Side-chain swaps in a minibinder against a cysteine methyltransferase

The target is a cysteine methyltransferase from Bacillota, or possibly one domain of it.

Target sequence: MESKNLYDKIYKAVMSIPSGQVATYGQIAVMTGNRGYARVVGNALHKNPAPGIIPCHRVVNAKGRLAPHFAFGGAGEQQRLLEAEGVEVLNGFVDLEKYQMRNLLGNINKYLY

Starting binder sequence: SLKKKVSKMTQEQAVNYVFDLIMEDDPDIDYYKELMKLVRKKFDVKKTEKLLIKKLKERDKVFAKYPSEDIKKRLKEDEKMLKKVIKFLNQ

This is the structural model for those sequences.
């Protein structure tokens, strides 16, 4: 299993986040095979080859906090993009109970815990 | 509130939440302290500790397949944070 294959899986998972929703790094990691990949997820999103097409701005931490060093214009740009999609951002945080992406059955446990 | 969030969690969900915070390098030590206070009130401390250690070991097996120098340094830092969290859990 090669790191390029894992990056491609990460980008695919991120592309599946609908506009108006967010996912956590841990959630993306689980979608790609293992929660332990969360650090690789962060690296992959920092190196995003297609900003705006791969919606890395929809990825937040486990508290719902925006990335303080968002690679594509800083934390303010991530907030602007989320707000343009109808996601409320308060003091740098998104309410995960309201906005976190759920599976087809409406259950977040498969993706988060 | 954090209390409300923990009240809705299973033991596995709480373990995964703590693990995710460690993986994300969350720097807020007081948040970890408060989180562990709530976790030890609701869940078996010894089982929680064992599950956290198991999660880190399983993560270490994953990174054996995808080595990088930066990730190896991070693995050691994660173990240090886990030890600190386990101290809070046992208070």
């Amino acid at each position: 299993m090669e790191s390029k294959n894992l990056y491609d899986k990460i980008y695919k998972a991120v592309m599946s986040i609908p506009s108006g929703q967010v996912a956590t790094y841990g959630q993306i990691a689980v979608m790609t095979g293992n929660r332990g990949y969360a650090r690789v997820v962060g690296n992959a999103l920092h190196k995003n080859p297609a900003p705006g097409i791969i919606p890395c701005h929809r990825v937040v931490n486990a508290k719902g906090r925006l990335a303080p060093h968002f690679a594509f214009g800083g934390a303010g740009e991530q907030q602007r993009l989320l707000e343009a999609e109808g996601v409320e951002v308060l003091n740098g945080f998104v309410d995960l109970e309201k906005y976190q992406m759920r599976n087809l059955l409406g259950n977040i446990n498969k993706y988060l815990y | 509130s954090l209390k409300k969030k923990v009240s809705k969690m299973t033991q596995e969900q709480a373990v995964n939440y703590v693990f995710d915070l460690i993986m994300e390098d969350d720097p807020d030590i007081d948040y970890y302290k408060e989180l562990m206070k709530l976790v030890r009130k609701k869940f078996d401390v010894k089982k929680t500790e064992k599950l956290l250690i198991k999660k880190l070991k399983e993560r270490d097996k994953v990174f054996a397949k995808y080595p990088s120098e930066d990730i190896k340094k991070r693995l050691k830092e994660d173990e240090k944070m886990l030890k600190k969290v386990i101290k809070f859990l046992n208070q």

Nothing here is measured in a lab: structures and outcomes alike are computer predictions.

Round 1 takes the starting binder as its parent and makes the swap D70Y in helix 5, where Asp70 has no lasting contact with the target. As a result, predicted affinity roughly holds, and the parent stays. The new tyrosine only grazes the target's Arg39 and Asn43, probably too lightly to matter.

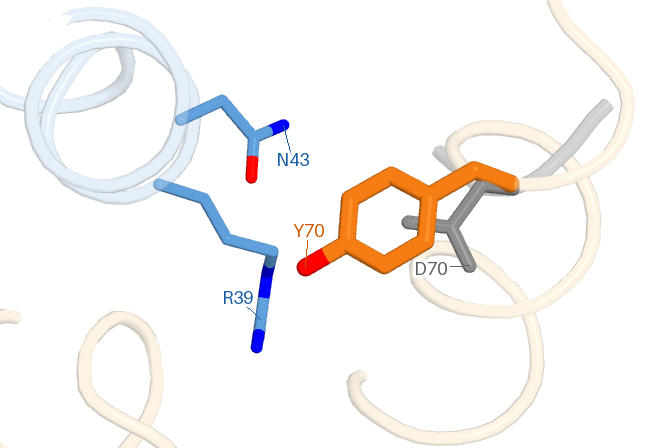
D70Y beside target Arg39 and Asn43, with the old side chain gray, the new one orange and target residues blue. The close-ups each come from a single predicted structure, whose polar contacts are dashed; the text counts only contacts that most of the models share.

Round 2 combines L21G, R59E and R74P. The binder's Leu21 (helix 2) rests on target Lys63, while its Arg59 (helix 4) and Arg74 (helix 5) meet target Gly36 and Arg39, respectively. The predicted hold on the target is looser, and the parent stays. The variant cannot be placed reliably. Glycine and proline both tend to destabilize helices, but no single swap can be blamed.

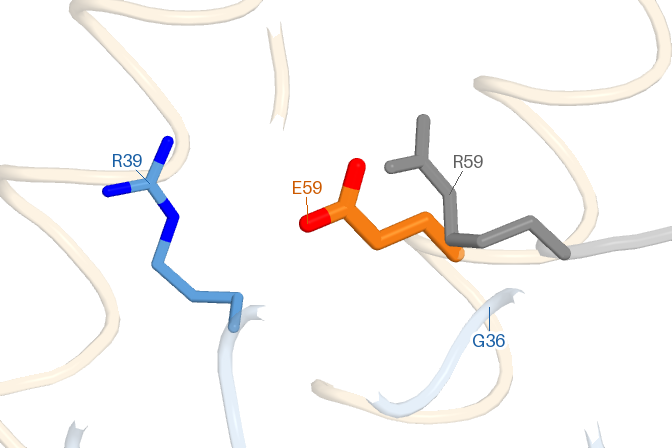
R59E with target Gly36 and Arg39.

Round 3 tries K65V in helix 4, where Lys65 just brushes target Met1. Modeling suggests that the binder retains about the same affinity, so the parent is unchanged. Valine makes similarly faint contact with target Glu2, which suggests a position on the fringe of the interface.

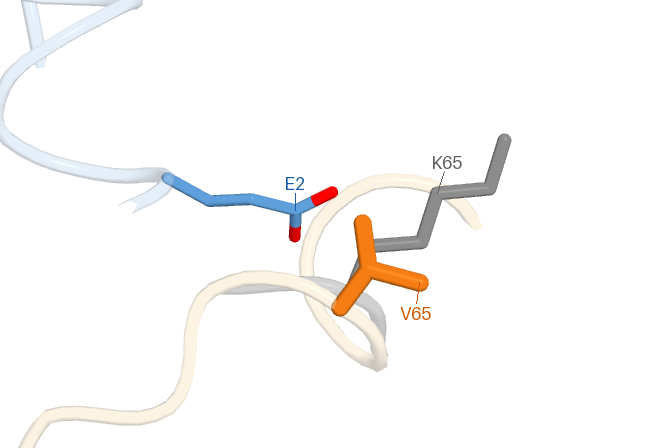
K65V with target Glu2.

Round 4 makes F19L in helix 2, where Phe19 lies against target Arg35 and Gly36. As a result, predicted affinity increases greatly, and this variant becomes the parent. Leucine itself has no persistent target contact, but binder Met23 now packs against target Arg39 and forms a backbone hydrogen bond with it, and binder Asp26 hydrogen-bonds to target Asn61. The smaller side chain may let its neighbors settle more closely.

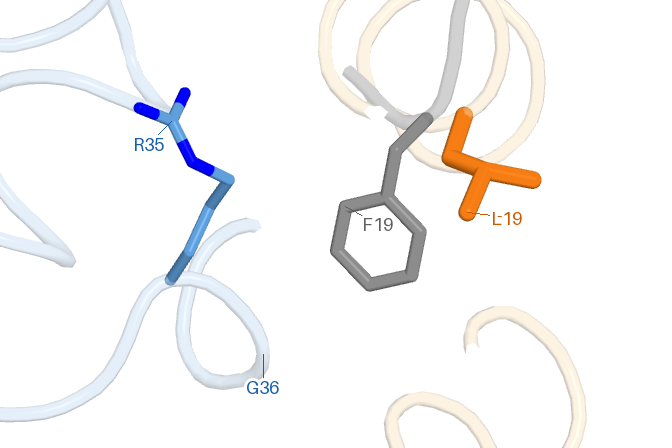
F19L with target Arg35 and Gly36.

Round 5 puts P27E in a binder loop, where Pro27 lightly touches target Arg65. The computed hold is looser, and the swap is dropped. Glutamate finds no steady partner despite the positive charge nearby. Proline's rigidity may help shape this loop.

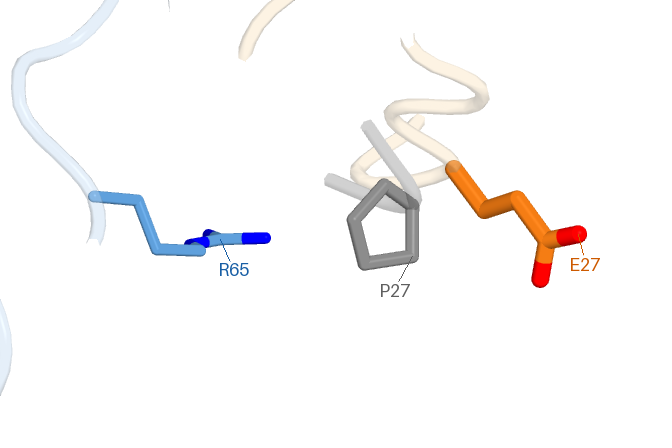
P27E with target Arg65.

Round 6 tries R59K in helix 4. The parent's Arg59 lies against target Arg35 and Gly36, bringing two positive charges close together. Modeling suggests that the binder loses much of its affinity, so the parent stays. Lysine keeps the contact with target Gly36 but not with Arg35. Arginine's broad, flat end may offer packing that slender lysine cannot match.

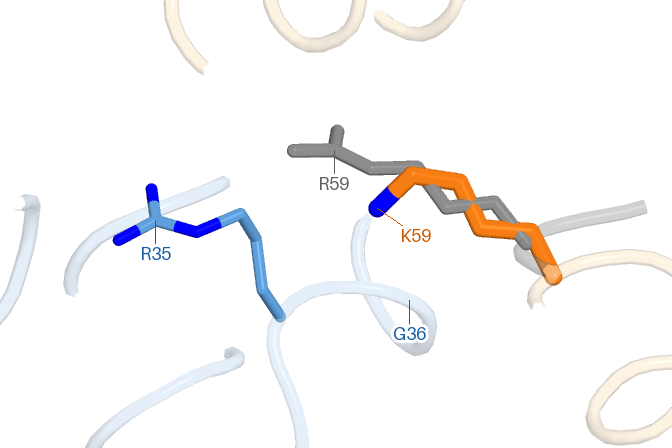
R59K with target Arg35 and Gly36.

Round 7 makes E24H in helix 2. Glu24 sits against target Tyr25, Asn61 and Ala62, and hydrogen-bonds to the backbone of that alanine. With this swap, predicted affinity decreases sharply, and the parent is kept. No dependable bound arrangement emerges. A plausible reading is that histidine's ring cannot reproduce the carboxylate's hydrogen-bonding geometry.

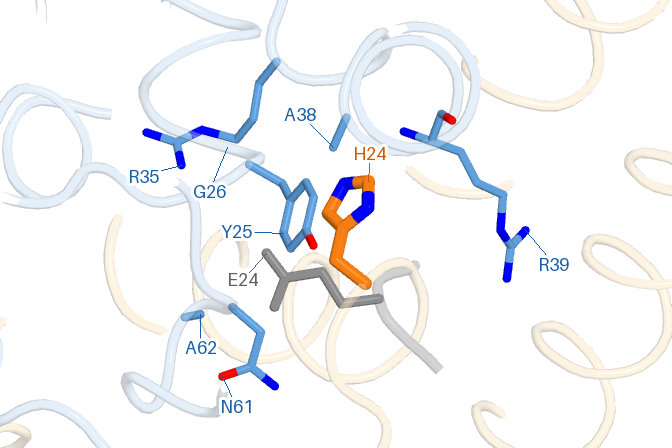
E24H laid onto the parent's pose, with target residues including Tyr25, Gly26, Asn61 and Ala62.

Round 8 reverses a loop charge with D26K. The binder's Asp26 hydrogen-bonds to target Asn61 and forms salt bridges with target Lys63 and Arg65. The predicted hold is far looser, and the swap is discarded. The variant's position on the target is uncertain, but a lysine facing two positive side chains would likely turn attraction into repulsion.

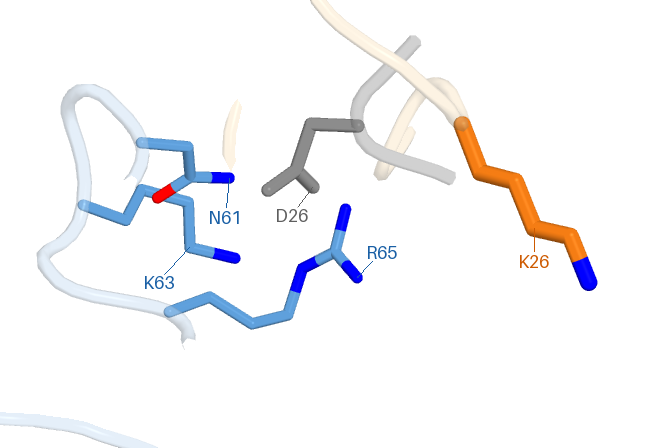
D26K with target Asn61, Lys63 and Arg65.

Round 9 tries Y66I in another binder loop, where Tyr66 nestles against target Ser3, Leu6, Tyr37 and Val40. Modeling suggests that the binder loses affinity, and the parent stands. Isoleucine only skims target Ser3. Though hydrophobic, it seems too short to span the patch that tyrosine covers.

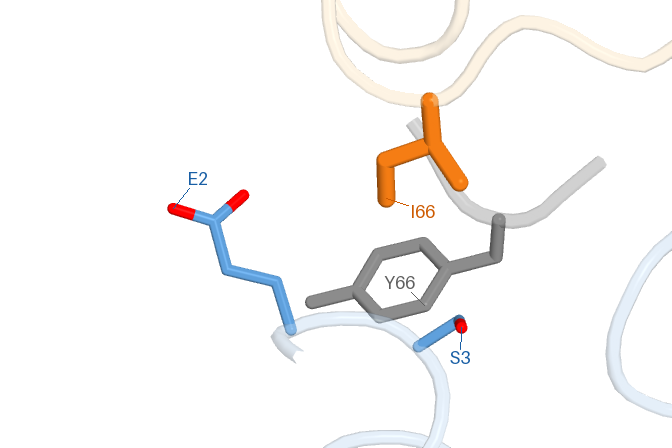
Y66I with target Glu2 and Ser3, the parent laid onto the new pose.

Round 10 tests Y66W, replacing the same tyrosine on the same patch with a larger ring system. As a result, predicted affinity decreases, and the parent remains. Tryptophan leans on target Glu2 in place of tyrosine's partners. Since both a smaller and a larger residue fall short, this site probably selects for shape more than bulk.

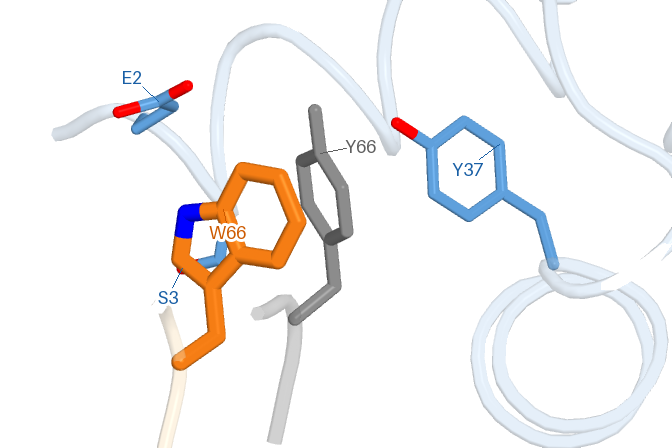
Y66W with target Glu2, Ser3 and Tyr37, the parent laid onto the new pose.

Round 11 makes Y31D in helix 3, where Tyr31 lies along target Lys63. The effect on the modeled hold is a loosening, so the parent stays. Aspartate still touches that lysine and forms salt bridges with both it and target Arg65, but binder Asp28 loses its own bridge to the lysine. Another acid here may simply compete with those already present.

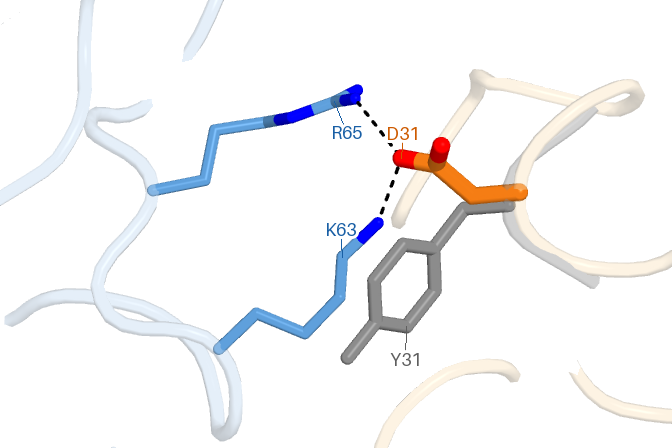
Y31D with target Lys63 and Arg65, the parent laid onto the new pose.

Round 12 tries R59Y, returning to the helix 4 arginine that lies against target Arg35 and Gly36. Modeling suggests that the binder gains a great deal of affinity, and the new parent carries F19L and R59Y. Tyrosine keeps both contacts, and binder Asp20 and Met23 now also pack against target Arg35, although some polar contacts elsewhere are lost. A flat, neutral ring plausibly preserves the packing that lysine gives up while removing the charge repulsion.

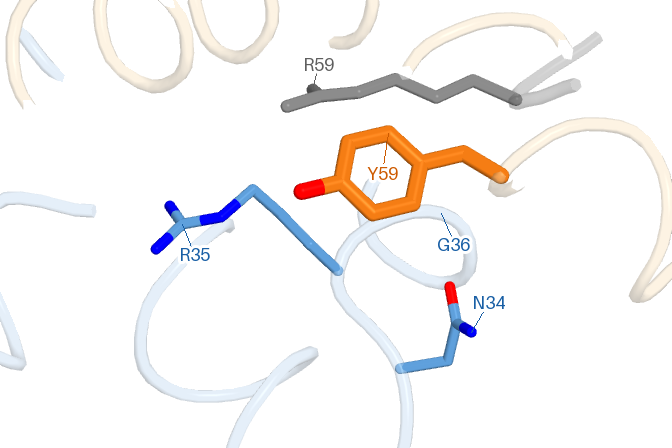
R59Y with target Asn34, Arg35 and Gly36.

Round 13 combines K8T, N16E and L75F. In the binder, Lys8 (helix 1) forms a salt bridge with target Glu97, Asn16 (helix 2) touches target Arg35 and Tyr113, and Leu75 (helix 5) grazes target Arg39. As a result of these swaps, predicted affinity decreases steeply, and none is kept. The new Glu16 pairs with target Arg35, but binder Asp20 and Met23 stop packing there, and neither the threonine nor the phenylalanine keeps a target contact. The effects cannot be separated, but an added salt bridge evidently guarantees nothing.

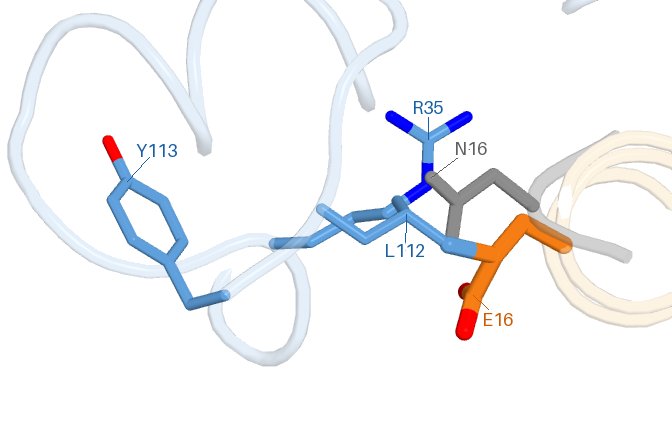
N16E with target Arg35, Leu112 and Tyr113.

Round 14 brings together L21P, Y31F and L75G. The binder's Leu21 and Tyr31 both rest on target Lys63, and its Leu75 brushes target Arg39. The predicted hold is much looser, and the parent stays. There is no trustworthy pose from which to read contacts. Proline in helix 2 and glycine in helix 5 could each disturb the fold, though neither is tested alone.

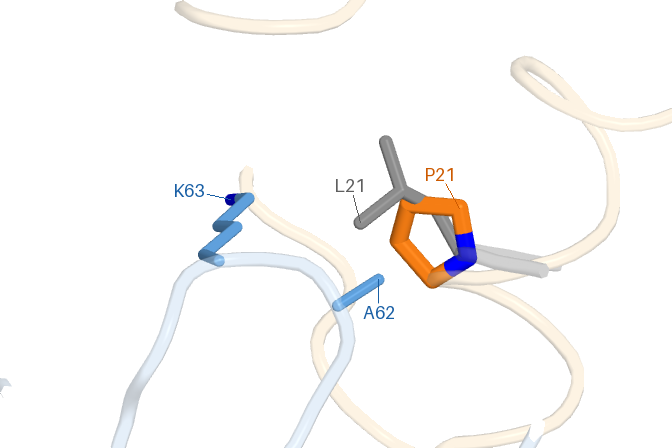
L21P with target Ala62 and Lys63.

Round 15 combines F63S, D70Y and L75V. The binder's Phe63 (helix 4) covers target Gly36, Tyr37, Arg39 and Val40. In helix 5, its Asp70 has no steady partner and its Leu75 scarcely reaches target Arg39. Modeling suggests that the binder gains affinity, and all three swaps pass into the parent. Now binder Ser63 hydrogen-bonds to target Arg39, binder Val75 packs against that arginine, and binder Tyr70 lies on target Gly42 and Asn43. D70Y alone makes little difference in round 1, so the smaller residues may help its ring settle, but the credit belongs to the set.

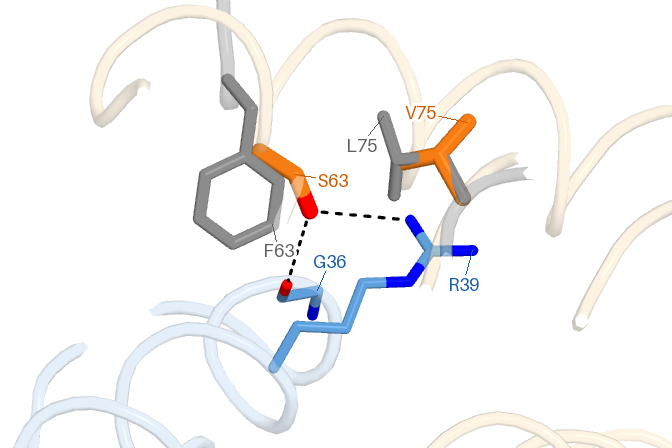
F63S and L75V with target Gly36 and Arg39, the old binder laid onto the new pose.

Round 16 makes D78Y in helix 5, where Asp78 presses against target Arg39 and forms a salt bridge with it. As a result, predicted affinity decreases greatly, and the parent is retained. The variant has no reliable placement. Losing the charge pair is a likely cause, and the ring may also crowd the site.

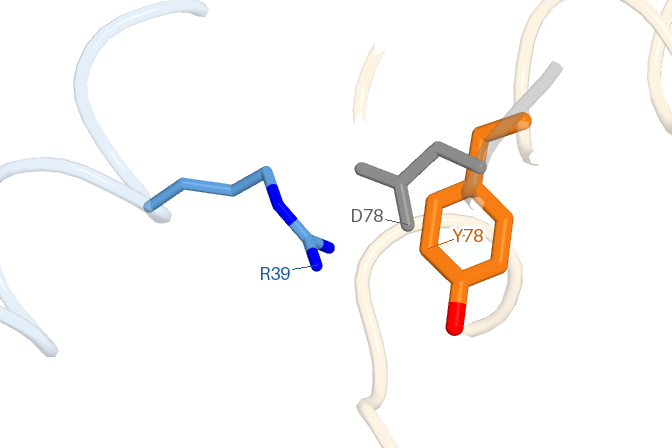
D78Y with target Arg39.

Round 17 tries E24Y in helix 2. In this parent, Glu24 touches target Tyr25 and Asn61 and hydrogen-bonds to the target backbone at Gly26 and Ala62. The computed hold is looser, and the swap is left out. Tyrosine instead packs against target Tyr25 and Ala38 and bonds to their backbone. As with histidine, a ring seems a poor substitute for the carboxylate.

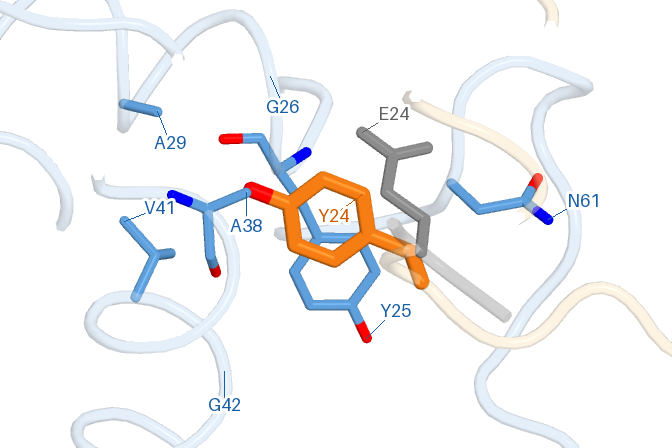
E24Y with target residues including Tyr25, Gly26, Ala38 and Asn61.

The best design in the series comes from round 15. It carries F19L, R59Y, F63S, D70Y and L75V, has a confidently modeled interface, and is predicted to bind far more tightly than the start.

Final binder sequence: SLKKKVSKMTQEQAVNYVLDLIMEDDPDIDYYKELMKLVRKKFDVKKTEKLLIKKLKEYDKVSAKYPSEYIKKRVKEDEKMLKKVIKFLNQ

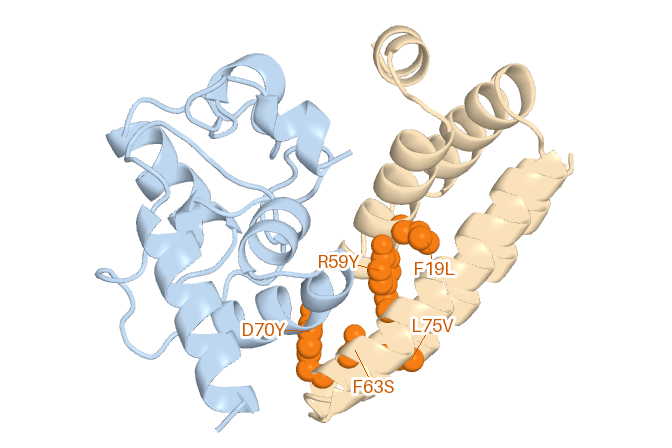
The whole final complex, with the target pale blue, the binder pale orange and side chains that differ from the start as orange spheres.

The predictions favor a binder that meets this target's positive side chains with well-placed acids and close packing. Binder Asp26 pairs with target Lys63 and Arg65, binder Asp78 pairs with target Arg39, and binder Glu24 bonds to the target backbone. Every replacement tried at these three positions lowers predicted affinity. Binder Asp20 and Asp60 add salt bridges to target Arg35 and Arg39, respectively, though neither is tested by a swap.

For packing, the predictions favor tyrosine at binder position 59, against target Arg35 and Gly36, and at position 66, across target Ser3, Leu6, Tyr37 and Val40. They prefer leucine to phenylalanine at binder position 19, and they keep the binder's Pro27 and Tyr31. Its Ser63, Tyr70 and Val75 are favored as a group around target Arg39 and Asn43.

The same predictions argue against lysine at binder positions 26 and 59, rings in place of the acids at 24 and 78, and extra acids that displace existing contacts. Glycine and proline within the binder's helices also look best avoided, although that evidence comes only from combined swaps.